Binder design notes: a 90-residue minibinder against an acyl carrier protein

Target, acyl carrier protein from Actinomycetes (possibly one domain of it): MTIADIIKDILVTKLYVESSPDEIALDDHFHRDLGVDSLGFVELRYQVEEKFGISVSDDDFNPENFMSIGTLVAYIEKAQTAAVPAVK
Starting binder design: SSRAVYHLLVGVRRFIMQPLRDPRVKRKVKEAGERVLAAASRGKEALRRAVEDLRRVLEEEVEPVSEEVRRGRESVLRSVEDVLEELRQQ

The predicted pose of the binder on its target:
């Protein structure tokens, strides 16, 4: 399972976005395209920490990192590398 | 402390807002939750006031019209008390 696949599953099963995982693209914006609101971003942060075993600091919980699935994937990959060990 | 606040707000979204049908009540709960989120960066006293305001909204505006809403309200109110207790111990 890719990081993107896990994020898409979170979006559907925990944030209840209308699209199916197959319809969600990496460049879809969480707010603009998928309708995630302020409280939905809080849920997304919580799920990212849980699923990927990372700590998302308040500084990292920002619009640039949490803009689109693609930007969030890049953030998670960087955070997992900094944490060592590597995660699948 | 920050983690307890986010756990509280997850509960608000999952257990109050999702099962509520009245858009006016949903909006009041959402706005109170958003004020808690904003207050988390402004300091302990601002956060306490926002969490206490959320408690008041849950108690006064969220009628337990179904077992689902009743249990959700009780669960989230327990999370409110956990946050307030944590703030007192700092």
């Amino acid at each position: 399972m890719t990081i993107a696949d896990i994020i898409k599953d979170i979006l559907v099963t925990k944030l209840y976005v209308e699209s199916s995982p197959d319809e969600i693209a990496l460049d879809d914006h969480f707010h603009r395209d998928l309708g995630v609101d302020s409280l939905g971003f809080v849920e997304l942060r919580y799920q990212v920490e849980e699923k990927f075993g990372i700590s998302v600091s308040d500084d990292d919980f920002n619009p640039e990192n949490f803009m689109s699935i693609g930007t969030l994937v890049a953030y998670i990959e960087k955070a997992q590398t900094a944490a060592v060990p590597a995660v699948k | 402390s920050s983690r307890a606040v986010y756990h509280l707000l997850v509960g608000v979204r999952r257990f109050i807002m999702q099962p509520l049908r009245d858009p006016r009540v949903k909006r009041k709960v959402k706005e109170a939750g958003e004020r808690v989120l904003a207050a988390a960066s402004r300091g302990k006293e601002a956060l306490r006031r926002a969490v206490e305001d959320l408690r008041r909204v849950l108690e006064e505006e969220v009628e337990p019209v179904s077992e689902e809403v009743r249990r959700g309200r009780e669960s989230v109110l327990r999370s409110v008390e956990d946050v307030l207790e944590e703030l007192r111990q700092q």

The binder sat against a patch of the target built mostly from helix residues, including Lys14, Leu15, Ser38, Leu39, Gly40, Val42, Glu43, Arg45, Tyr46, Gln47 and Glu49, with Tyr16, Asp37, Asp58 and Phe61 contributed by loops. In this protein family, a serine in an Asp-Ser-Leu motif, here Ser38, carries the cofactor that holds the acyl chain. The patch mixes greasy side chains (Leu39, Val42, Phe61) with acids (Asp37, Glu43, Glu49) and two tyrosines.

In the starting model, the binder's first helix did most of the work. Leu9 lay against the target's Leu39 and Val42, Tyr6 against Val42 and Arg45, and Val10 against Glu43 and Tyr46. Binder Arg3 and Arg14 formed salt bridges with target Glu49 and Glu43, while Arg13 hydrogen-bonded to the backbone of Lys14 and Leu15. Met17 touched Leu39, and Gln18, just past the helix, met Tyr16. From helix 2, Lys30 rested on Asp37, and Leu37 on Ser38 and Val42. The structures are computed models, and whether each swap helped or hurt binding was likewise calculated, never tested by experiment.

Step 1 was the swap leucine 37 to phenylalanine, on binder helix 2. In this model, it appeared to leave the binder no better or worse at binding the target, so the starting design remained the running best. Leu37 had sat on the target's Ser38 and Val42; Phe37 kept both and added Phe61. The larger aromatic ring probably suited this greasy spot about as well as leucine did, without a visible gain from the extra contact.

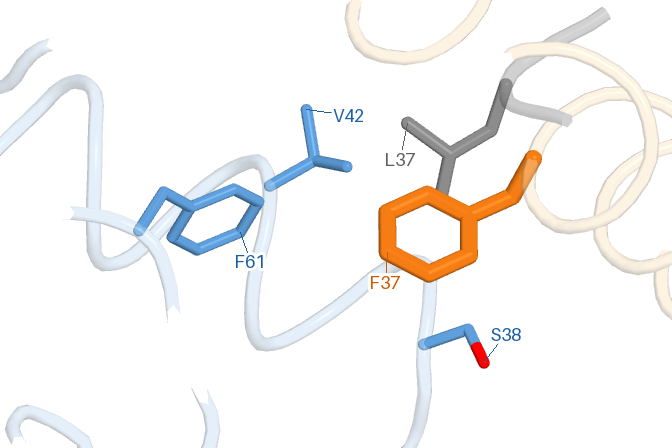
Close-up of leucine 37 to phenylalanine, old side chain gray and new one orange, with target residues Ser38, Val42 and Phe61 in blue. Here and below, any dashes link polar atoms that lie close in one sampled model; the text follows the consensus of the predictions, so the two can differ.

Step 2 combined two swaps on the starting design: histidine 7 to methionine, on helix 1, and leucine 37 to phenylalanine again. With both in place, the binder was predicted to bind the target more strongly, and the pair became the running best. His7 had made no steady contact, whereas Met7 lay against the target's Tyr46. Phe37 again reached Ser38, Val42 and Phe61. Since the phenylalanine alone had changed little, methionine 7 probably mattered, though the two may have worked together.

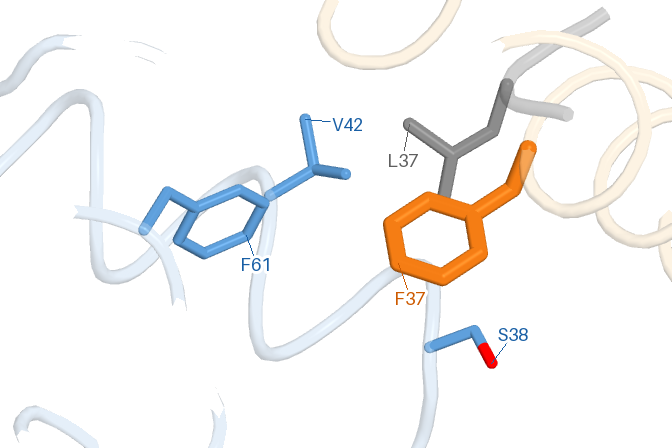
Close-up of leucine 37 to phenylalanine as modelled in this step, with target residues Ser38, Val42 and Phe61 drawn.

Step 3 was arginine 13 to histidine, on helix 1. Should this swap have been adopted, the target was predicted to be held much more weakly, so it was not carried forward. Arg13 had hydrogen-bonded to the backbone of the target's Lys14 and rested on Leu39 and Glu43. The histidine model was too uncertain to read contacts from. Histidine is shorter and less reliably charged than arginine, which may have cost it here.

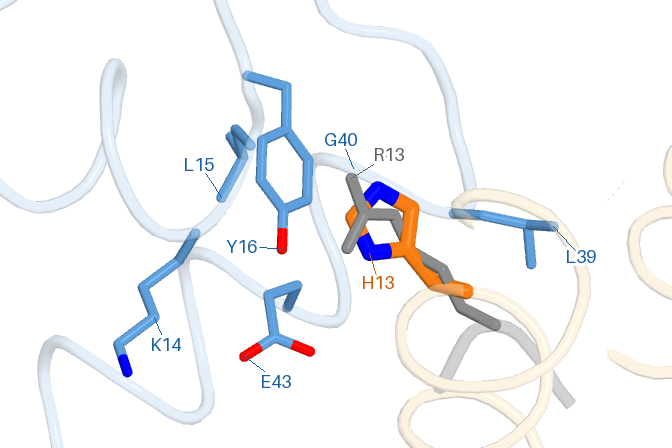
Close-up of arginine 13 to histidine, with target residues Lys14, Leu15, Tyr16, Leu39, Gly40 and Glu43 drawn.

Step 4 was glutamine 18 to alanine, in the loop after helix 1. In this model, the swap appeared to leave the binder worse at binding the target, and the running best stood. Gln18 had lain against the target's Tyr16; Ala18 made no steady contact. The small alanine side chain was probably too short to replace what glutamine offered the tyrosine.

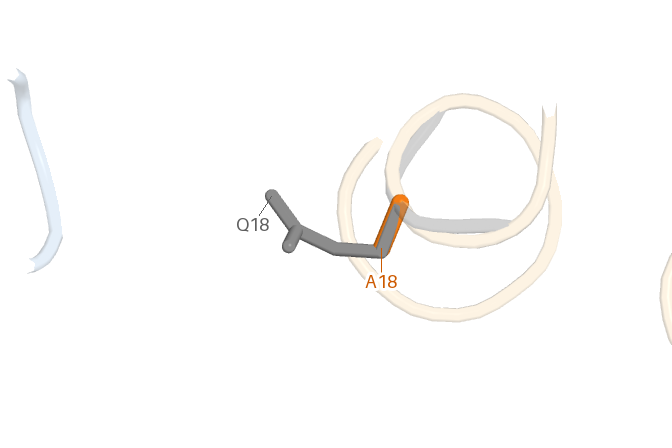
Close-up of glutamine 18 to alanine, with the old binder laid onto the new pose; no target residue is close enough to be drawn.

Step 5 paired leucine 9 to tryptophan, on helix 1, with glutamate 34 to leucine, on helix 2. Edited this way, the binder was predicted to bind the target far less strongly, and the pair was dropped. Leu9 had filled a greasy contact with the target's Leu39 and Val42, while Glu34 sat near Asp37, a pairing of like charges. Neither new side chain could be placed with confidence. Tryptophan may have been too bulky for its spot, but the two swaps cannot be separated here.

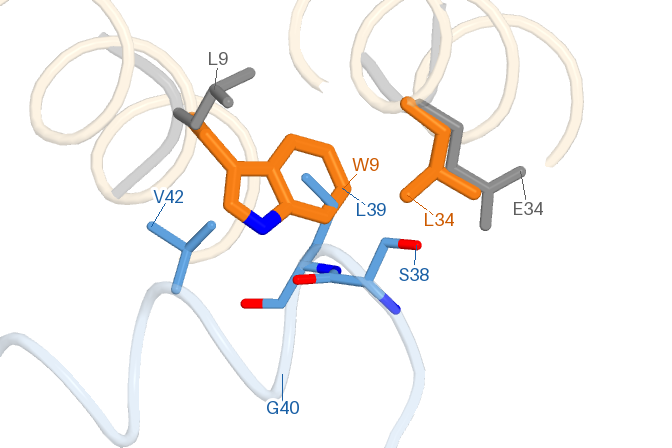
Close-up of leucine 9 to tryptophan and glutamate 34 to leucine, with the variant laid onto the earlier design's pose and target residues Ser38, Leu39, Gly40 and Val42 drawn.

Step 6 was phenylalanine 37 to threonine. Should it have been adopted, the target was expected to be held much more weakly, so phenylalanine stayed. Phe37 had covered the target's Ser38, Val42 and Phe61, and the threonine variant gave no dependable placement. A small, partly polar side chain is a poor substitute for a large greasy one beside Val42 and Phe61, which probably explains the loss.

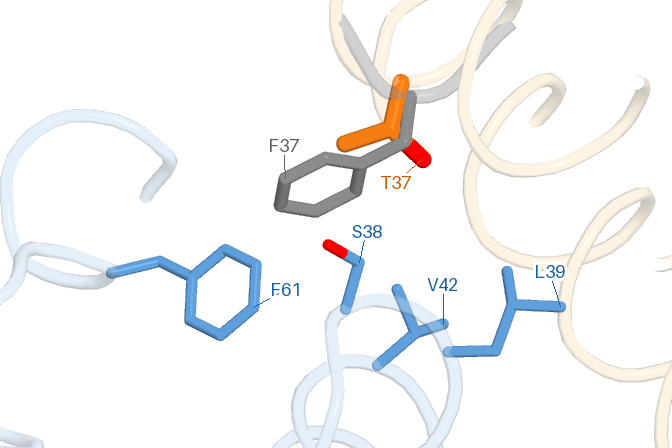
Close-up of phenylalanine 37 to threonine, with the variant laid onto the earlier design's pose and target residues Ser38, Leu39, Val42 and Phe61 drawn.

Step 7 was leucine 9 to methionine. In this model, the swap appeared to leave the binder far worse at binding the target, and leucine was kept. Leu9 had rested on the target's Leu39 and Val42; the methionine model was too unsettled to show what replaced that. Methionine is also greasy, so greasiness alone does not seem to be enough at this position. Leucine's more compact, branched shape may matter.

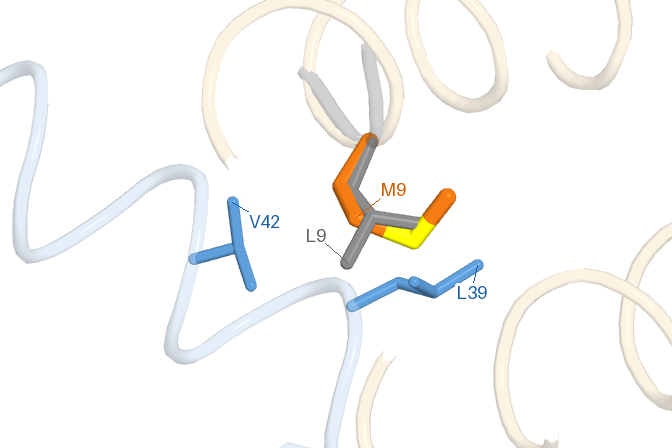
Close-up of leucine 9 to methionine, with the variant laid onto the earlier design's pose and target residues Leu39 and Val42 drawn.

Step 8 paired tyrosine 6 to phenylalanine, on helix 1, with phenylalanine 37 to asparagine. With both swaps, the binder was predicted to bind the target far less strongly, and the running best was unchanged. Tyr6 had touched Val42, Arg45, Tyr46 and Glu49 on the target, with hydrogen bonds to Glu49 and to the backbone of Tyr46. Phe37 had covered Ser38, Val42 and Phe61. No contacts could be trusted afterwards. Phenylalanine lacks tyrosine's hydroxyl, and asparagine is polar where threonine had already fared badly, but this step does not divide the blame.

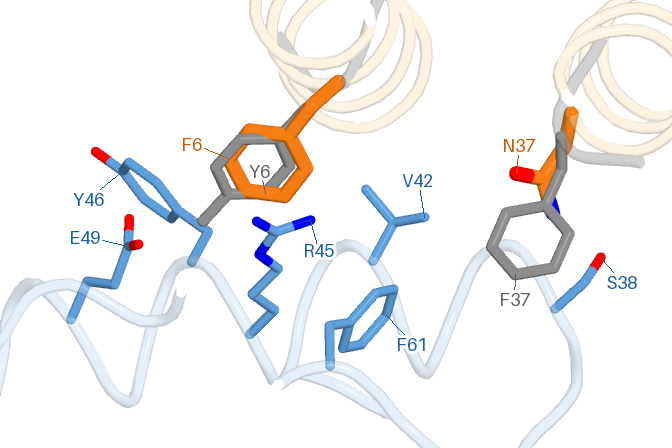
Close-up of tyrosine 6 to phenylalanine and phenylalanine 37 to asparagine, with target residues Ser38, Val42, Arg45, Tyr46, Glu49 and Phe61 drawn.

Step 9 was methionine 17 to asparagine, near the end of helix 1. Should this swap be adopted, the target was predicted to be held more tightly, and it joined the running best. Met17 had only grazed the target's Leu39, whereas Asn17 settled against Tyr16. Binder Arg13 also gained contact with Gly40, while Gln18 gave up its place on Tyr16. A polar side chain probably suited the tyrosine's edge of the site better than a loosely placed greasy one.

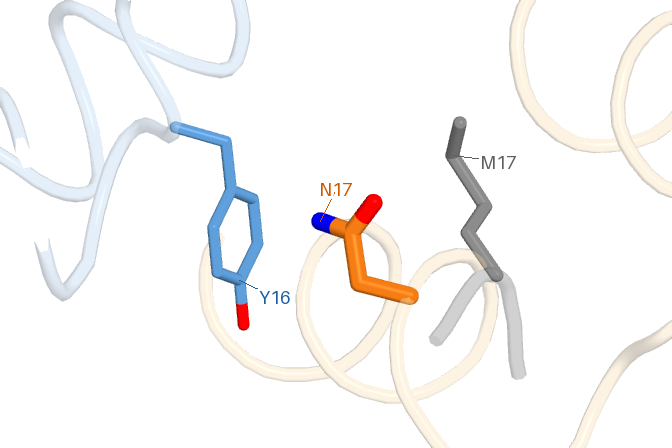
Close-up of methionine 17 to asparagine, with the old binder laid onto the new pose and target residue Tyr16 drawn.

Step 10 was isoleucine 16 to valine, on helix 1. In this model, the swap appeared to leave the binder far worse at binding the target, so isoleucine stayed. Ile16 had made only a marginal contact with the target's Leu39, and Val16 made no steady one. Valine is slightly smaller, but losing so slight a touch does not explain so large a predicted drop.

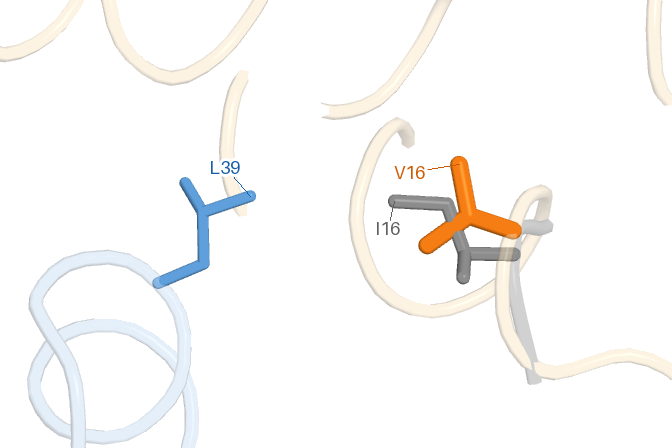
Close-up of isoleucine 16 to valine, with target residue Leu39 drawn.

Step 11 was asparagine 17 to leucine. With this swap, the binder was predicted to bind the target less strongly, and asparagine was retained. Asn17 had rested on the target's Tyr16; Leu17 merely brushed Leu39, much as methionine had. Gln18 returned to Tyr16 with a hydrogen bond, but Arg13 lost Gly40. A greasy side chain again seemed a weaker fit here than the polar asparagine.

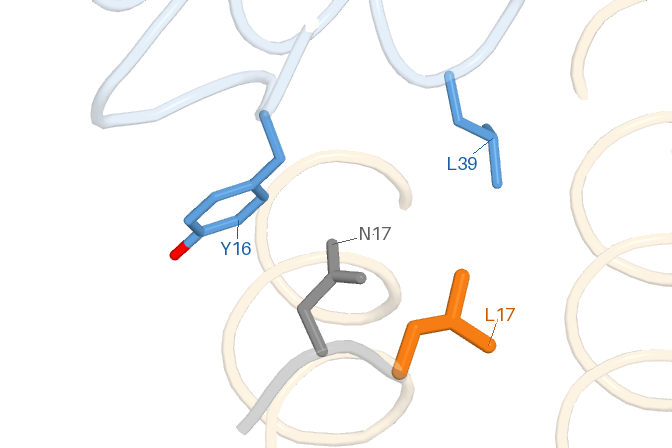
Close-up of asparagine 17 to leucine, with target residues Tyr16 and Leu39 drawn.

Step 12 was lysine 30 to arginine, on helix 2. Should it have been adopted, the target was expected to be held more weakly, and lysine remained. Lys30 had formed a salt bridge with the target's Asp37; Arg30 lost it and only skimmed Leu39. Both side chains are positively charged, so the charge alone was evidently not sufficient. The larger arginine may simply have fitted less well beside Asp37.

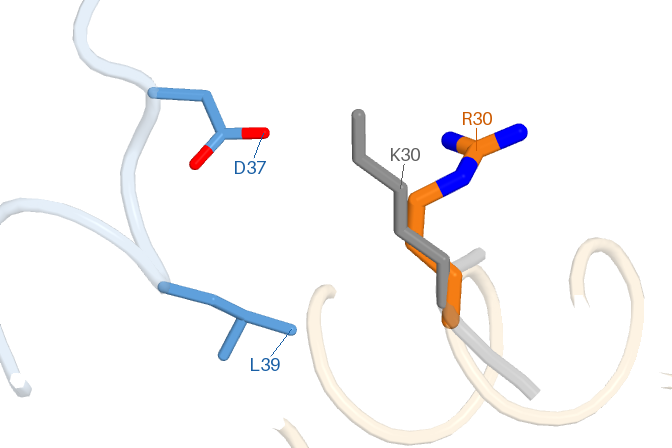
Close-up of lysine 30 to arginine, with target residues Asp37 and Leu39 drawn.

Step 13 paired asparagine 17 to aspartate with glycine 33 to aspartate, on helix 2. In this model, the two swaps appeared to leave the binder far worse at binding the target, and neither was kept. Asn17 had lain against the target's Tyr16, and Gly33 had come just within reach of Leu39. The new model gave no reliable contacts for either aspartate. Adding two negative charges near a site that already holds Asp37 and Glu43 may have been unfavorable, but the share of each is unknown.

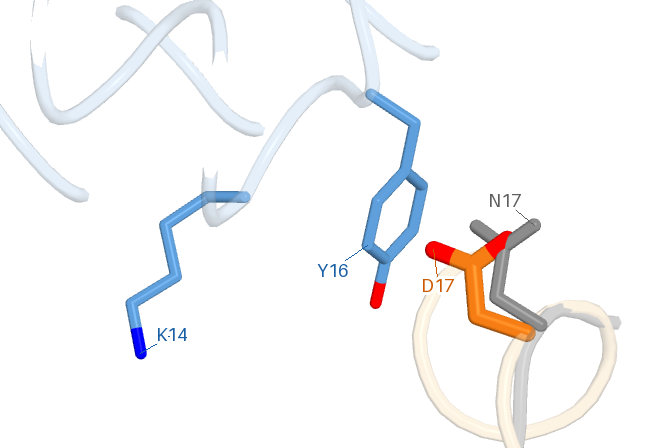
Close-up of asparagine 17 to aspartate, with the variant laid onto the earlier design's pose and target residues Lys14 and Tyr16 drawn.

Step 14 was methionine 7 to phenylalanine. Edited this way, the binder was predicted to bind the target just as strongly, so methionine stayed in the running best. By this point Met7 made only light contact with the target's Tyr46, and Phe7 made no steady contact. Binder Arg3 also moved near Arg45, placing like charges together. With so little resting on residue 7, a change of greasy side chain probably had little to disturb.

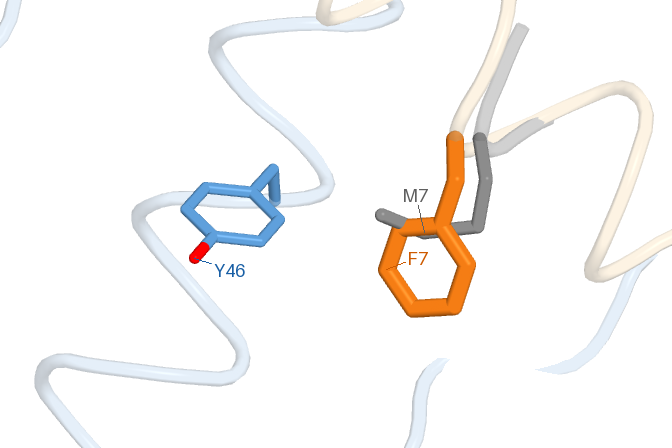
Close-up of methionine 7 to phenylalanine, with target residue Tyr46 drawn.

Step 15 was arginine 14 to valine, on helix 1. Should this swap have been adopted, the target was predicted to be held much more weakly, and arginine was kept. Arg14 had formed a salt bridge with the target's Glu43 and lain against Tyr46. Valine's placement could not be settled. It has no charge to offer Glu43, which is the likeliest reason for the loss.

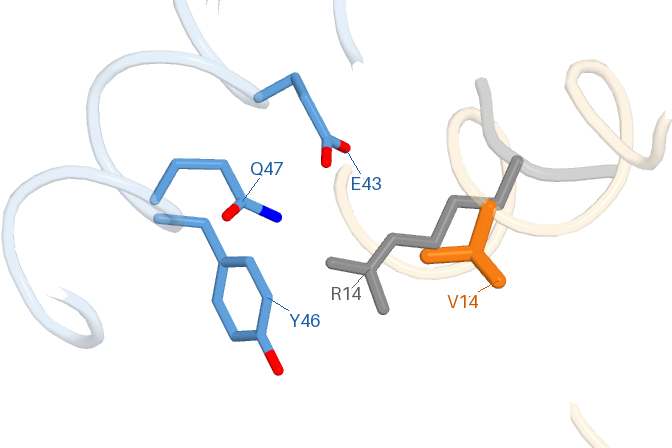
Close-up of arginine 14 to valine, with target residues Glu43, Tyr46 and Gln47 drawn.

Step 16 was arginine 13 to lysine. In this model, the swap appeared to leave the binder far worse at binding the target, and the running best held. Arg13 had hydrogen-bonded to the backbone of Lys14 and Leu15 and touched Leu15, Leu39, Gly40 and Glu43. Lys13 kept only Leu39. Positive charge was preserved, so the loss more likely came from the missing contacts, Glu43 among them.

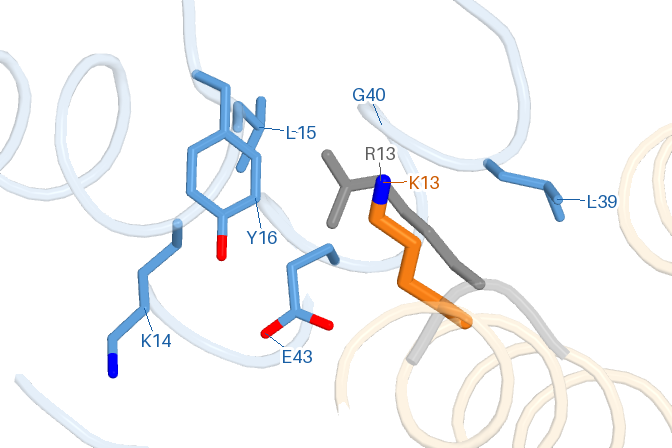
Close-up of arginine 13 to lysine, with target residues Lys14, Leu15, Tyr16, Leu39, Gly40 and Glu43 drawn.

Step 17 was valine 83 to alanine, on helix 4. With this swap, the binder was predicted to bind the target more strongly, and it was carried forward. Residue 83 made no steady contact with the target before or after, and a hydrogen bond between binder Ser2 and target Asp58 disappeared. The contacts therefore give no reason for the gain.

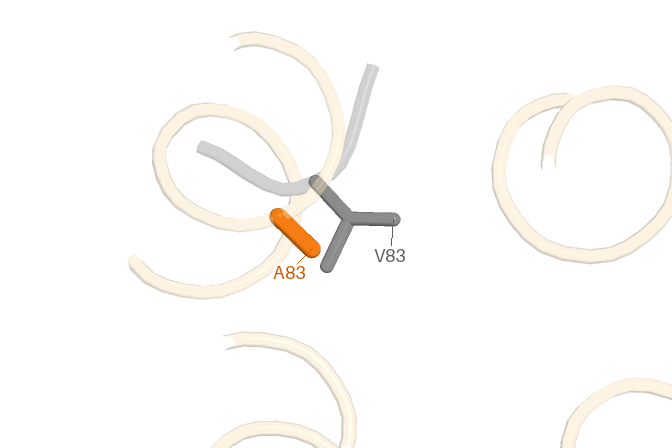
Close-up of valine 83 to alanine; no target residue is close enough to be drawn.

Step 18 was arginine 13 to histidine, this time in a binder that also carried asparagine 17 and alanine 83. Should it be adopted, the target was predicted to be held more tightly, and histidine entered the running best. Arg13 had hydrogen-bonded to the backbone of Lys14 and touched Leu39, Gly40 and Glu43. His13 gave up the backbone bond and Gly40, but kept Leu39 and gained a hydrogen bond to Glu43, while neighboring Arg14 also came to rest on Glu43. Holding on to Glu43 may be what lysine had lacked. The reversal from step 3 suggests that the surrounding residues matter, though not which of them.

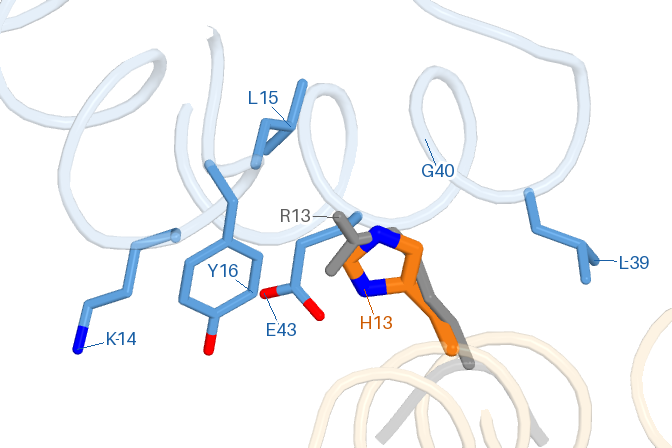
Close-up of arginine 13 to histidine, with target residues Lys14, Leu15, Tyr16, Leu39, Gly40 and Glu43 drawn.

Step 19 was leucine 9 to aspartate. In this model, the swap appeared to leave the binder far worse at binding the target, and leucine stayed. Leu9 had rested on the target's Leu39 and Val42, and the aspartate variant had no trustworthy placement. A negative charge is poorly matched to two greasy side chains, which probably accounts for the result.

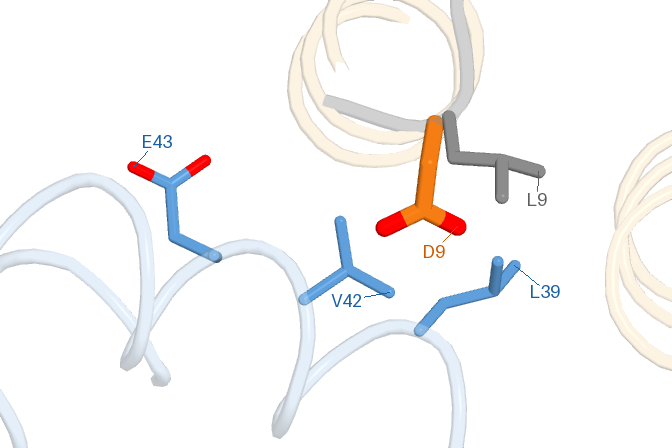
Close-up of leucine 9 to aspartate, with the variant laid onto the earlier design's pose and target residues Leu39, Val42 and Glu43 drawn.

The overall best was therefore the design from step 18, with methionine 7, histidine 13, asparagine 17, phenylalanine 37 and alanine 83. It was predicted to bind far better than the starting design.

Final design: SSRAVYMLLVGVHRFINQPLRDPRVKRKVKEAGERVFAAASRGKEALRRAVEDLRRVLEEEVEPVSEEVRRGRESVLRSVEDALEELRQQ

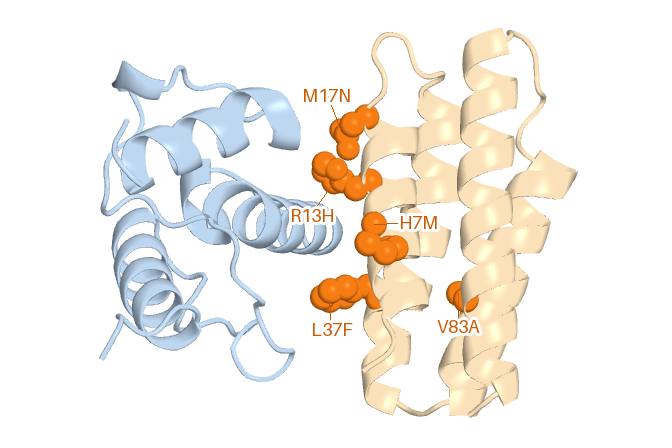
The whole final complex, target pale blue and binder pale orange, with the side chains that differ from the start shown as orange spheres.

For this target, the predictions favor a greasy core with charged and polar contacts around it. At the center, position 9 favored leucine against Leu39 and Val42: methionine and aspartate each fared far worse, as did tryptophan, though that came with a second swap. Position 37 favored a large greasy side chain near Ser38 and Val42. Leucine and phenylalanine were close to equal, threonine was much worse, and asparagine failed in a pair.

Around that core, the target's acids favored particular basic partners. Arginine 14 suited Glu43 and lysine 30 suited Asp37, where even arginine was a poorer match. Position 13 depended on its surroundings: histidine was unfavorable early and favorable later, and lysine was poor in the one background tried. Near Tyr16, asparagine 17 was favored over methionine and leucine; aspartate there remains unresolved because it was tried only alongside another swap. Position 7 tolerated either methionine or phenylalanine.

The predictions advise against polar or acidic side chains in the greasy core, and against assuming that a similar residue will do, as leucine 9, isoleucine 16 and lysine 30 all showed. Tyrosine 6 makes many contacts in the final model, but it was never tested on its own, so its importance is only suggested. Alanine 83 is a reminder that a swap away from the interface can shift the prediction for reasons the contacts do not reveal.